The binder covered a mixed patch of helix and loop on a bacterial addiction module antidote protein of the HigA family. This surface combines a proline-rich stretch near the N-terminus, hydrophobic side chains including phenylalanines, and several glutamates.

Target sequence: MRDRMPPVHPGEILKEEFLKPLGISQTRLSLDTGMPQSRIQEIIAGKRGISADTAVRLATYFGNSAEFWLNCQTTHELEMMDFSGKRSAIITRVLPHALPTVSA

Starting design, an 83-residue helical minibinder: MDLREIAYEAVRGNKPLYMYLLQLLQDPELRRQFVAAVRAGDEELLDRVIEEFRRKHAGPVSERQREALRRVYREAVERYRRQ

Modelled complex:
Amino acid sequence: MRDRMPPVHPGEILKEEFLKPLGISQTRLSLDTGMPQSRIQEIIAGKRGISADTAVRLATYFGNSAEFWLNCQTTHELEMMDFSGKRSAIITRVLPHALPTVSA
Amino acid sequence: MDLREIAYEAVRGNKPLYMYLLQLLQDPELRRQFVAAVRAGDEELLDRVIEEFRRKHAGPVSERQREALRRVYREAVERYRRQ
């Protein structure tokens, strides 16, 4: 593989850009957001994605938007598809609705 | 100009920081303002873009995140002026 960036799970963003710089433990996050510790642990470990419920809780707590967190999730999902080659495979098999395109 | 590539290079080895910064560039209005600041070479305009990003999406912006955005900006200005 070339120097392409590996996909970044939103849990890594939560840990490295929010929890660490602000000095917030996973236990504190759980208490303050009402999310179970197991959900937070799985998100940070990259085993669970960001749901809309999680996005709203994180956004409320950190003072950013739910869209910030959901965009992180969506970007990760699409990059995982690119990284695995699945996106290319789908594009090869699914015909656009506006067929045929008149191009040279 | 490929702002995603510039951001990646500016924070190489810190992929979570790159993905954080990308949230600014994915908002069409903020991206437009960022490009305007680059073309003008105007760091005061950049500061207003960072404040709008903080207010609209990011919440508190750490000094590390702010410096990363300034590094992306300066590299973009340099590349724009070499064109």

The structures and binding effects described here all came from computational prediction, and none was measured. In each round a script made one or two swaps in the binder, working from the best design so far, which I call the template.

### Round 1: A58V

A58V put a branched side chain in binder helix 4. The starting design had no reliable placement on the target, so none of its residues had assignable contacts. The variant underperformed in silico and could not be placed either, leaving the cause unknown.

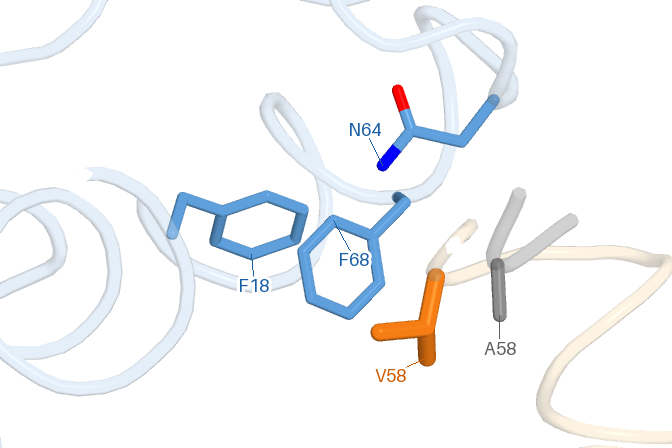
A58V near target F18, N64 and F68, with the old side chain gray, the new one orange and target residues blue. In every panel, a dashed line is a polar contact in that particular model; the description keeps to bonds found in a majority of the models.

### Round 2: N14H and L17K

N14H changed a binder loop, and L17K put a positive charge in helix 2. Neither old residue had known partners. Together they underperformed the template in silico, with no trustworthy pose to show why.

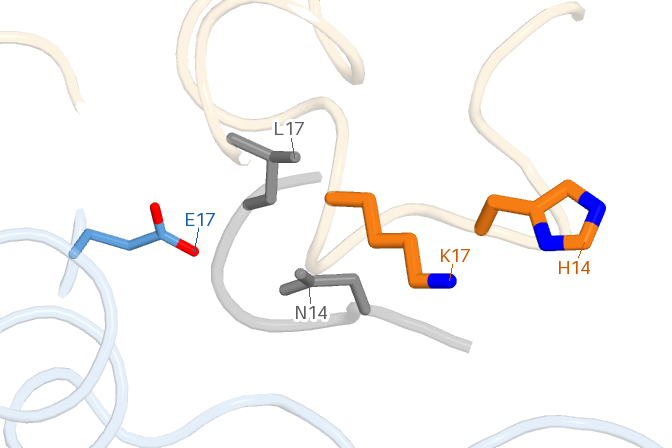
N14H and L17K with target E17.

### Round 3: K15L and G59E

K15L removed a charge from helix 2, while G59E replaced a flexible loop glycine with an acid, both at sites with undefined contacts. In silico, the pair underperformed. Its docking was uncertain, and neither swap could be blamed individually.

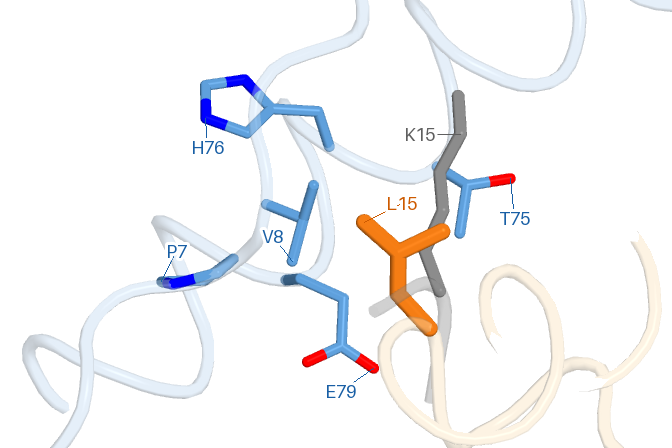
K15L with target P7, V8, T75, H76 and E79, the old binder overlaid on the new pose.

### Round 4: K15E and L17R

Both swaps fell in helix 2, whose contacts were unresolved: K15E reversed a charge and L17R added one. The template outperformed this variant in silico. No dependable pose emerged, so an electrostatic explanation would be a guess.

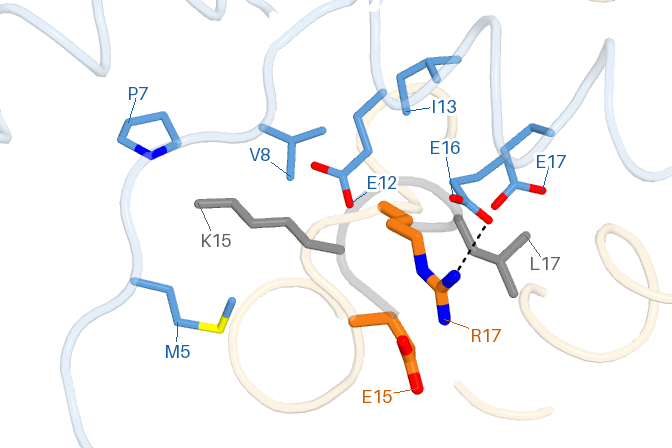
K15E and L17R amid target residues including V8, E12, E16 and E17.

### Round 5: K15M and G59H

K15M kept a long side chain in helix 2 but dropped its charge, and G59H added a ring to the loop. What the old residues touched was unknown. The result underperformed in silico and offered no interpretable interface.

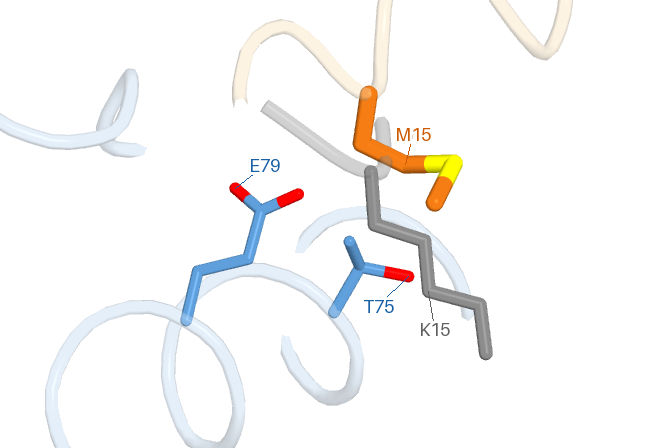
K15M near target T75 and E79, with the old binder superposed on the new pose.

### Round 6: K56G and H57M

K56G and H57M replaced neighbors in helix 4, neither with established contacts. This combination underperformed in silico and lacked a credible pose. Glycine tends to destabilize helices, which may have contributed, but its effect was not separated from the methionine's.

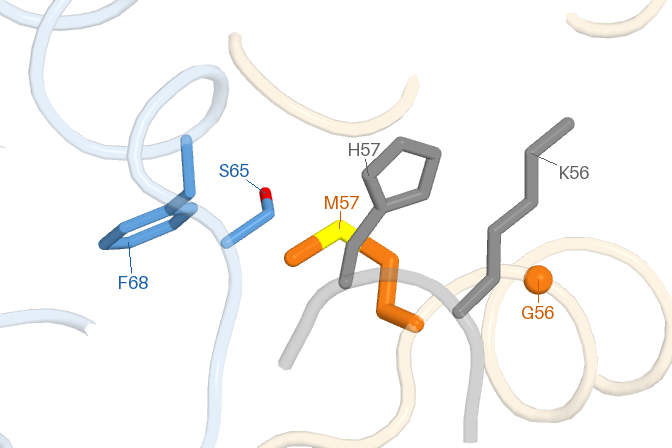
K56G and H57M beside target S65 and F68.

### Round 7: Y8I and L17I

Y8I in helix 1 and L17I in helix 2 introduced beta-branched side chains where contacts were undetermined. The double swap underperformed in silico. Its position on the target stayed too uncertain to suggest a reason.

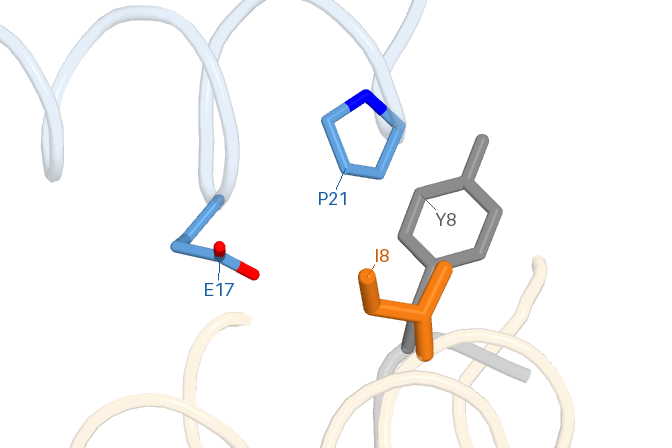
Y8I with target E17 and P21, the old binder aligned to the new pose.

### Round 8: Q65E

Q65E turned a helix 5 amide with no assigned partner into an acid of similar shape. The variant underperformed in silico. Extra negative charge might suit a glutamate-bearing surface poorly, though there was no reliable pose to check that against.

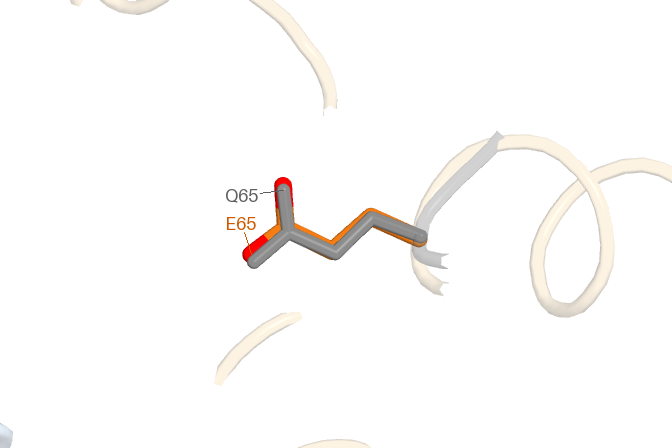
Q65E with the old binder overlaid on the new pose and no target residue near enough to draw.

### Round 9: N14Y and L17H

N14Y and L17H brought aromatic rings to the loop and the adjoining helix 2, replacing residues whose partners were unclear. In silico, the template outperformed them. The modelled complex remained ambiguous, and the starting design was retained.

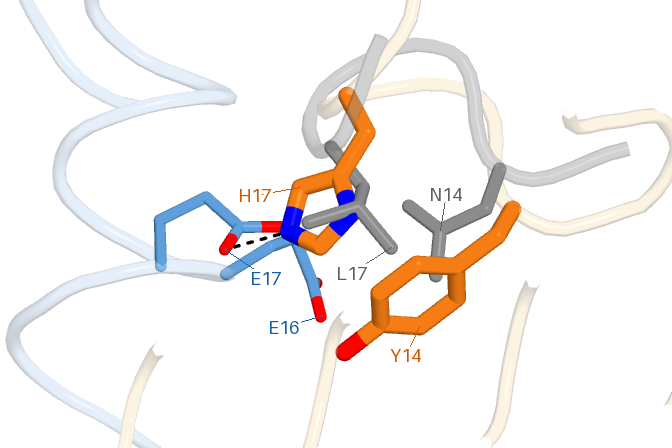
N14Y and L17H near target E16 and E17.

### Round 10: M19K

M19K exchanged a hydrophobic helix 2 side chain, its contacts unknown, for a charged one of similar length. It underperformed in silico, without a settled pose to account for the loss.

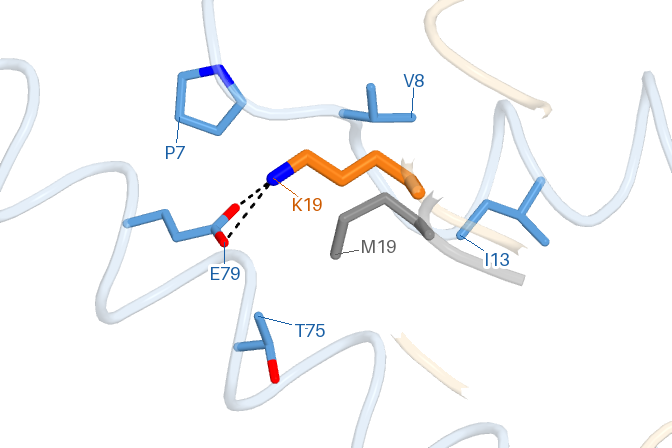
M19K with target P7, V8, I13, T75 and E79.

### Round 11: Q26L and E75L

Q26L in helix 2 and E75L in helix 5 replaced two polar residues of undefined contacts with leucine. The pair outperformed the starting design in silico and became the template.

The binder now had a pose that could be interpreted. Its L26 only grazed target T75, and its L75 made no consistent contact, so direct contacts explained little. Leucine favors helices and may have steadied the fold, or losing an acid may have helped against this acidic patch. Neither swap was tested alone.

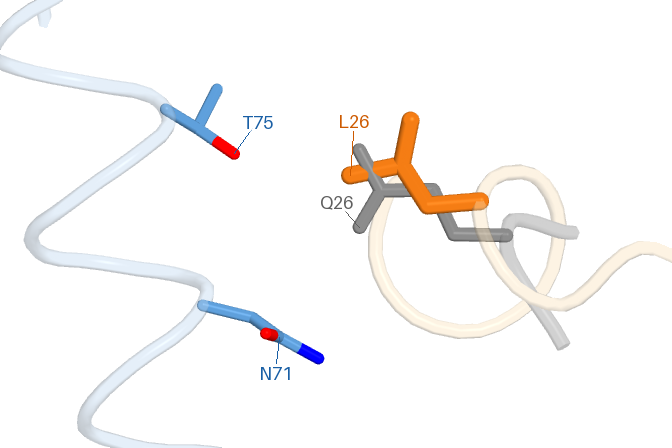
Q26L beside target N71 and T75.

### Round 12: H57Q

H57Q changed a helix 4 histidine whose backbone hydrogen-bonded to the backbone of target S65. In silico, glutamine outperformed histidine, and the swap was carried forward.

Binder Q57 kept that bond, gained another backbone-mediated hydrogen bond with target S65, and rested against target F68. A flexible amide probably fitted this junction of polar loop and aromatic surface better than a rigid ring did.

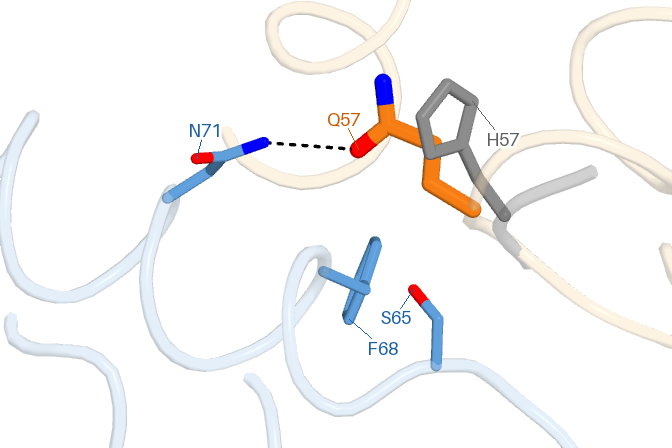
H57Q with target S65, F68 and N71.

### Round 13: Q23N and Y73L

Q23N shortened a helix 2 residue that lay against target F68 and C72, and Y73L replaced a helix 5 tyrosine with no persistent target contact. The variant underperformed in silico and was dropped.

Binder N23 still reached target F68 but lost C72, while binder L73 stayed out of the interface. Asparagine, one methylene shorter, may have been unable to span both partners. Removing the tyrosine could also have disturbed the binder's own packing.

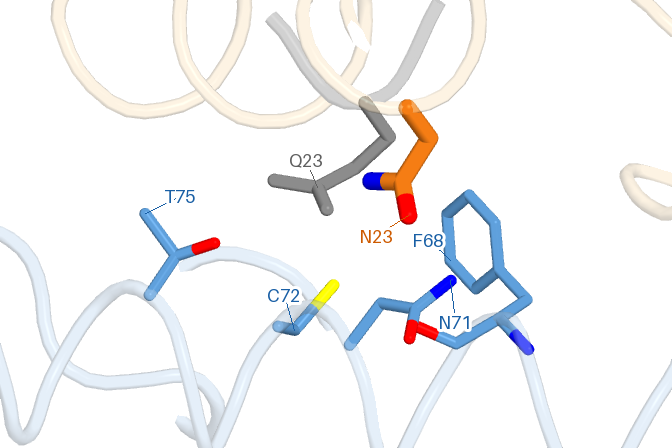
Q23N near target F68, N71, C72 and T75.

### Round 14: K15F

K15F put an aromatic ring in place of the helix 2 lysine that leaned on target V8. It underperformed the template by a wide margin in silico.

The binder could no longer be placed reliably. Lysine offers a slender hydrocarbon stem with a charged tip, and a bulky neutral ring probably could not substitute for that combination. The earlier leucine, glutamate and methionine variants were consistent with a need for the charge, although each carried a second swap.

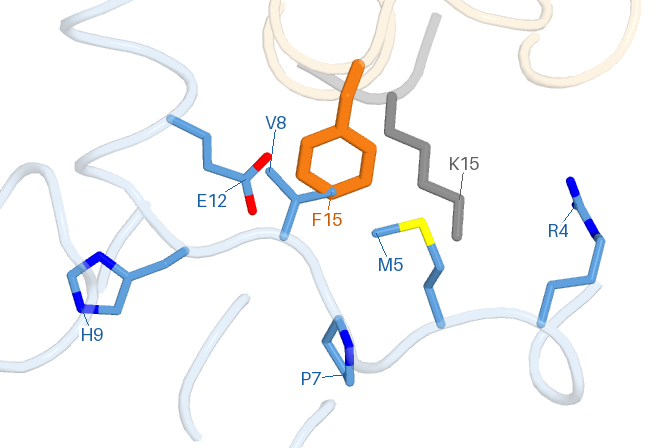
K15F with target residues including M5, P7, V8 and E12, the variant overlaid on the earlier design's pose.

### Round 15: P60Q

P60Q replaced a binder loop proline that brushed target F62 and G63. The swap underperformed in silico, so the template stood.

Binder Q60 made only glancing contact with target L22 and F62. Losing proline may have loosened the loop, but such marginal contacts did not explain the result.

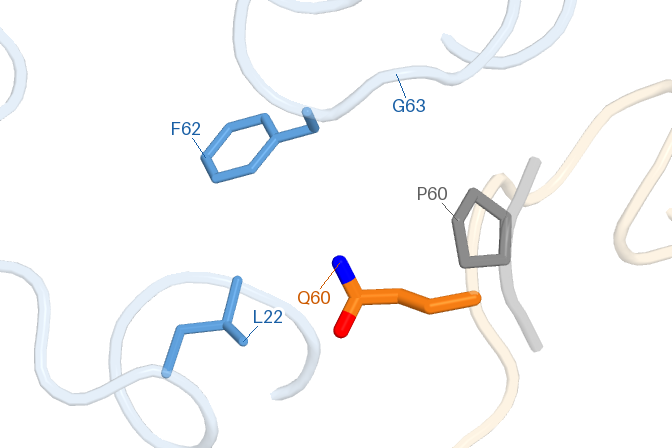
P60Q with target L22, F62 and G63.

### Round 16: M19G and P60Q

M19G removed a helix 2 side chain that sat against target V8, I13 and T75, and P60Q replaced the loop proline that skimmed target F62 and G63. This pair far outperformed the template in silico, and both swaps were kept.

Binder G19 only lightly touched target V8 and I13, and binder Q60 had no lasting contact. The gains appeared elsewhere: binder Y8 met target P6, while binder K15 formed a hydrogen bond to the backbone of target P7 and a salt bridge with target E12.

Since P60Q alone had underperformed on the same template, the improvement pointed to M19G, at least alongside Q60. The methionine had probably acted as a spacer, touching the target while holding its neighbors away from better interactions. A residue can look well packed and still be too large.

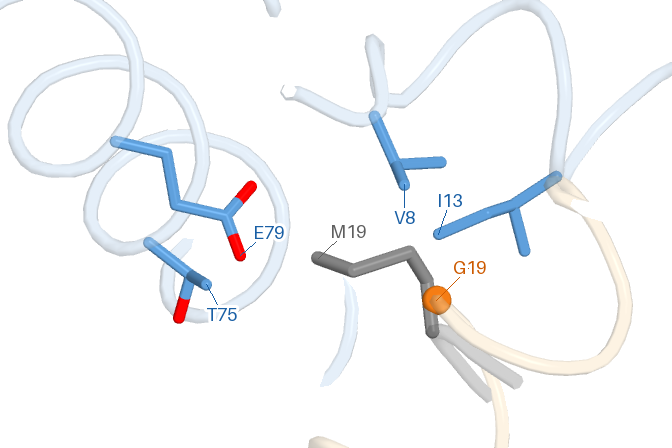
M19G with target V8, I13, T75 and E79.

### Round 17: R4Y and G19K

R4Y replaced the helix 1 arginine that formed a salt bridge with target E79. G19K put a long, charged side chain where glycine had just reached target V8 and I13. In silico the variant underperformed heavily, and it was discarded.

No dependable pose remained. Losing the salt bridge and forcing lysine into a close hydrophobic approach were both plausible causes, and this round could not separate them.

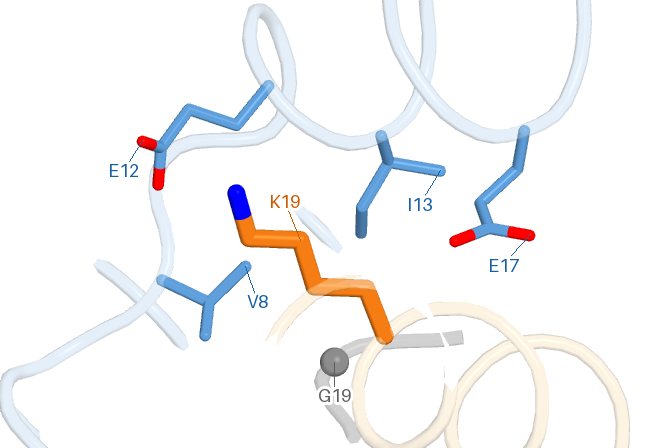
G19K near target V8, E12, I13 and E17.

### The overall best design

The round 16 design was the best, far outperforming the start in silico with a confidently predicted interface. It carried M19G, Q26L, H57Q, P60Q and E75L.

Final sequence: MDLREIAYEAVRGNKPLYGYLLQLLLDPELRRQFVAAVRAGDEELLDRVIEEFRRKQAGQVSERQREALRRVYRLAVERYRRQ

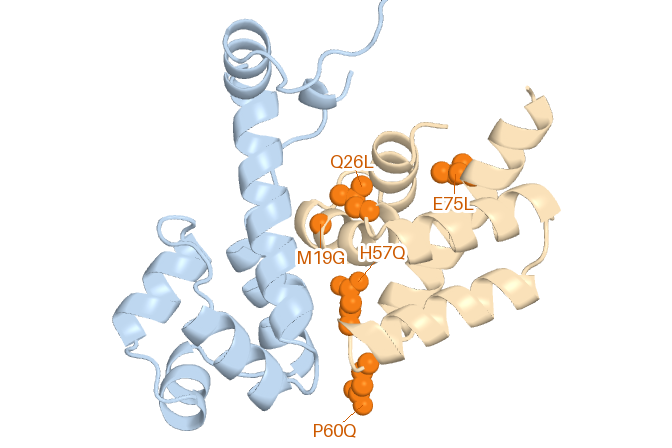
The whole final complex, with the target pale blue, the binder pale orange and side chains that differ from the start as orange spheres.

### What this target wants from a binder

The predictions favored a close approach by binder helix 2, with glycine at position 19 opposite target V8 and I13. Lysine suited position 15, where it lay along target P6 and V8, bonded to the P7 backbone and paired with E12. Binder E5, Y8 and Y18 covered target M5, with the tyrosines extending to P6 and V8, respectively.

Around the target's glutamates, the favored partners were mainly basic or polar. Binder R4 paired with target E79, and binder R64 and Q65 engaged target E17 through a salt bridge and a hydrogen bond. Binder P16 and L17 added nonpolar packing along the acidic helix. Target F68 was met by an aromatic residue, binder Y20, and by glutamines at binder positions 23 and 57, which also hydrogen-bonded to target C72 and S65, respectively. Several of these positions were never varied alone, so their roles rested on the modelled contacts.

The predictions argued most clearly against a long side chain at binder position 19 or an aromatic ring at 15. More tentatively, they disfavored an acid at 65, a shorter residue at 23 and the loss of arginine at 4.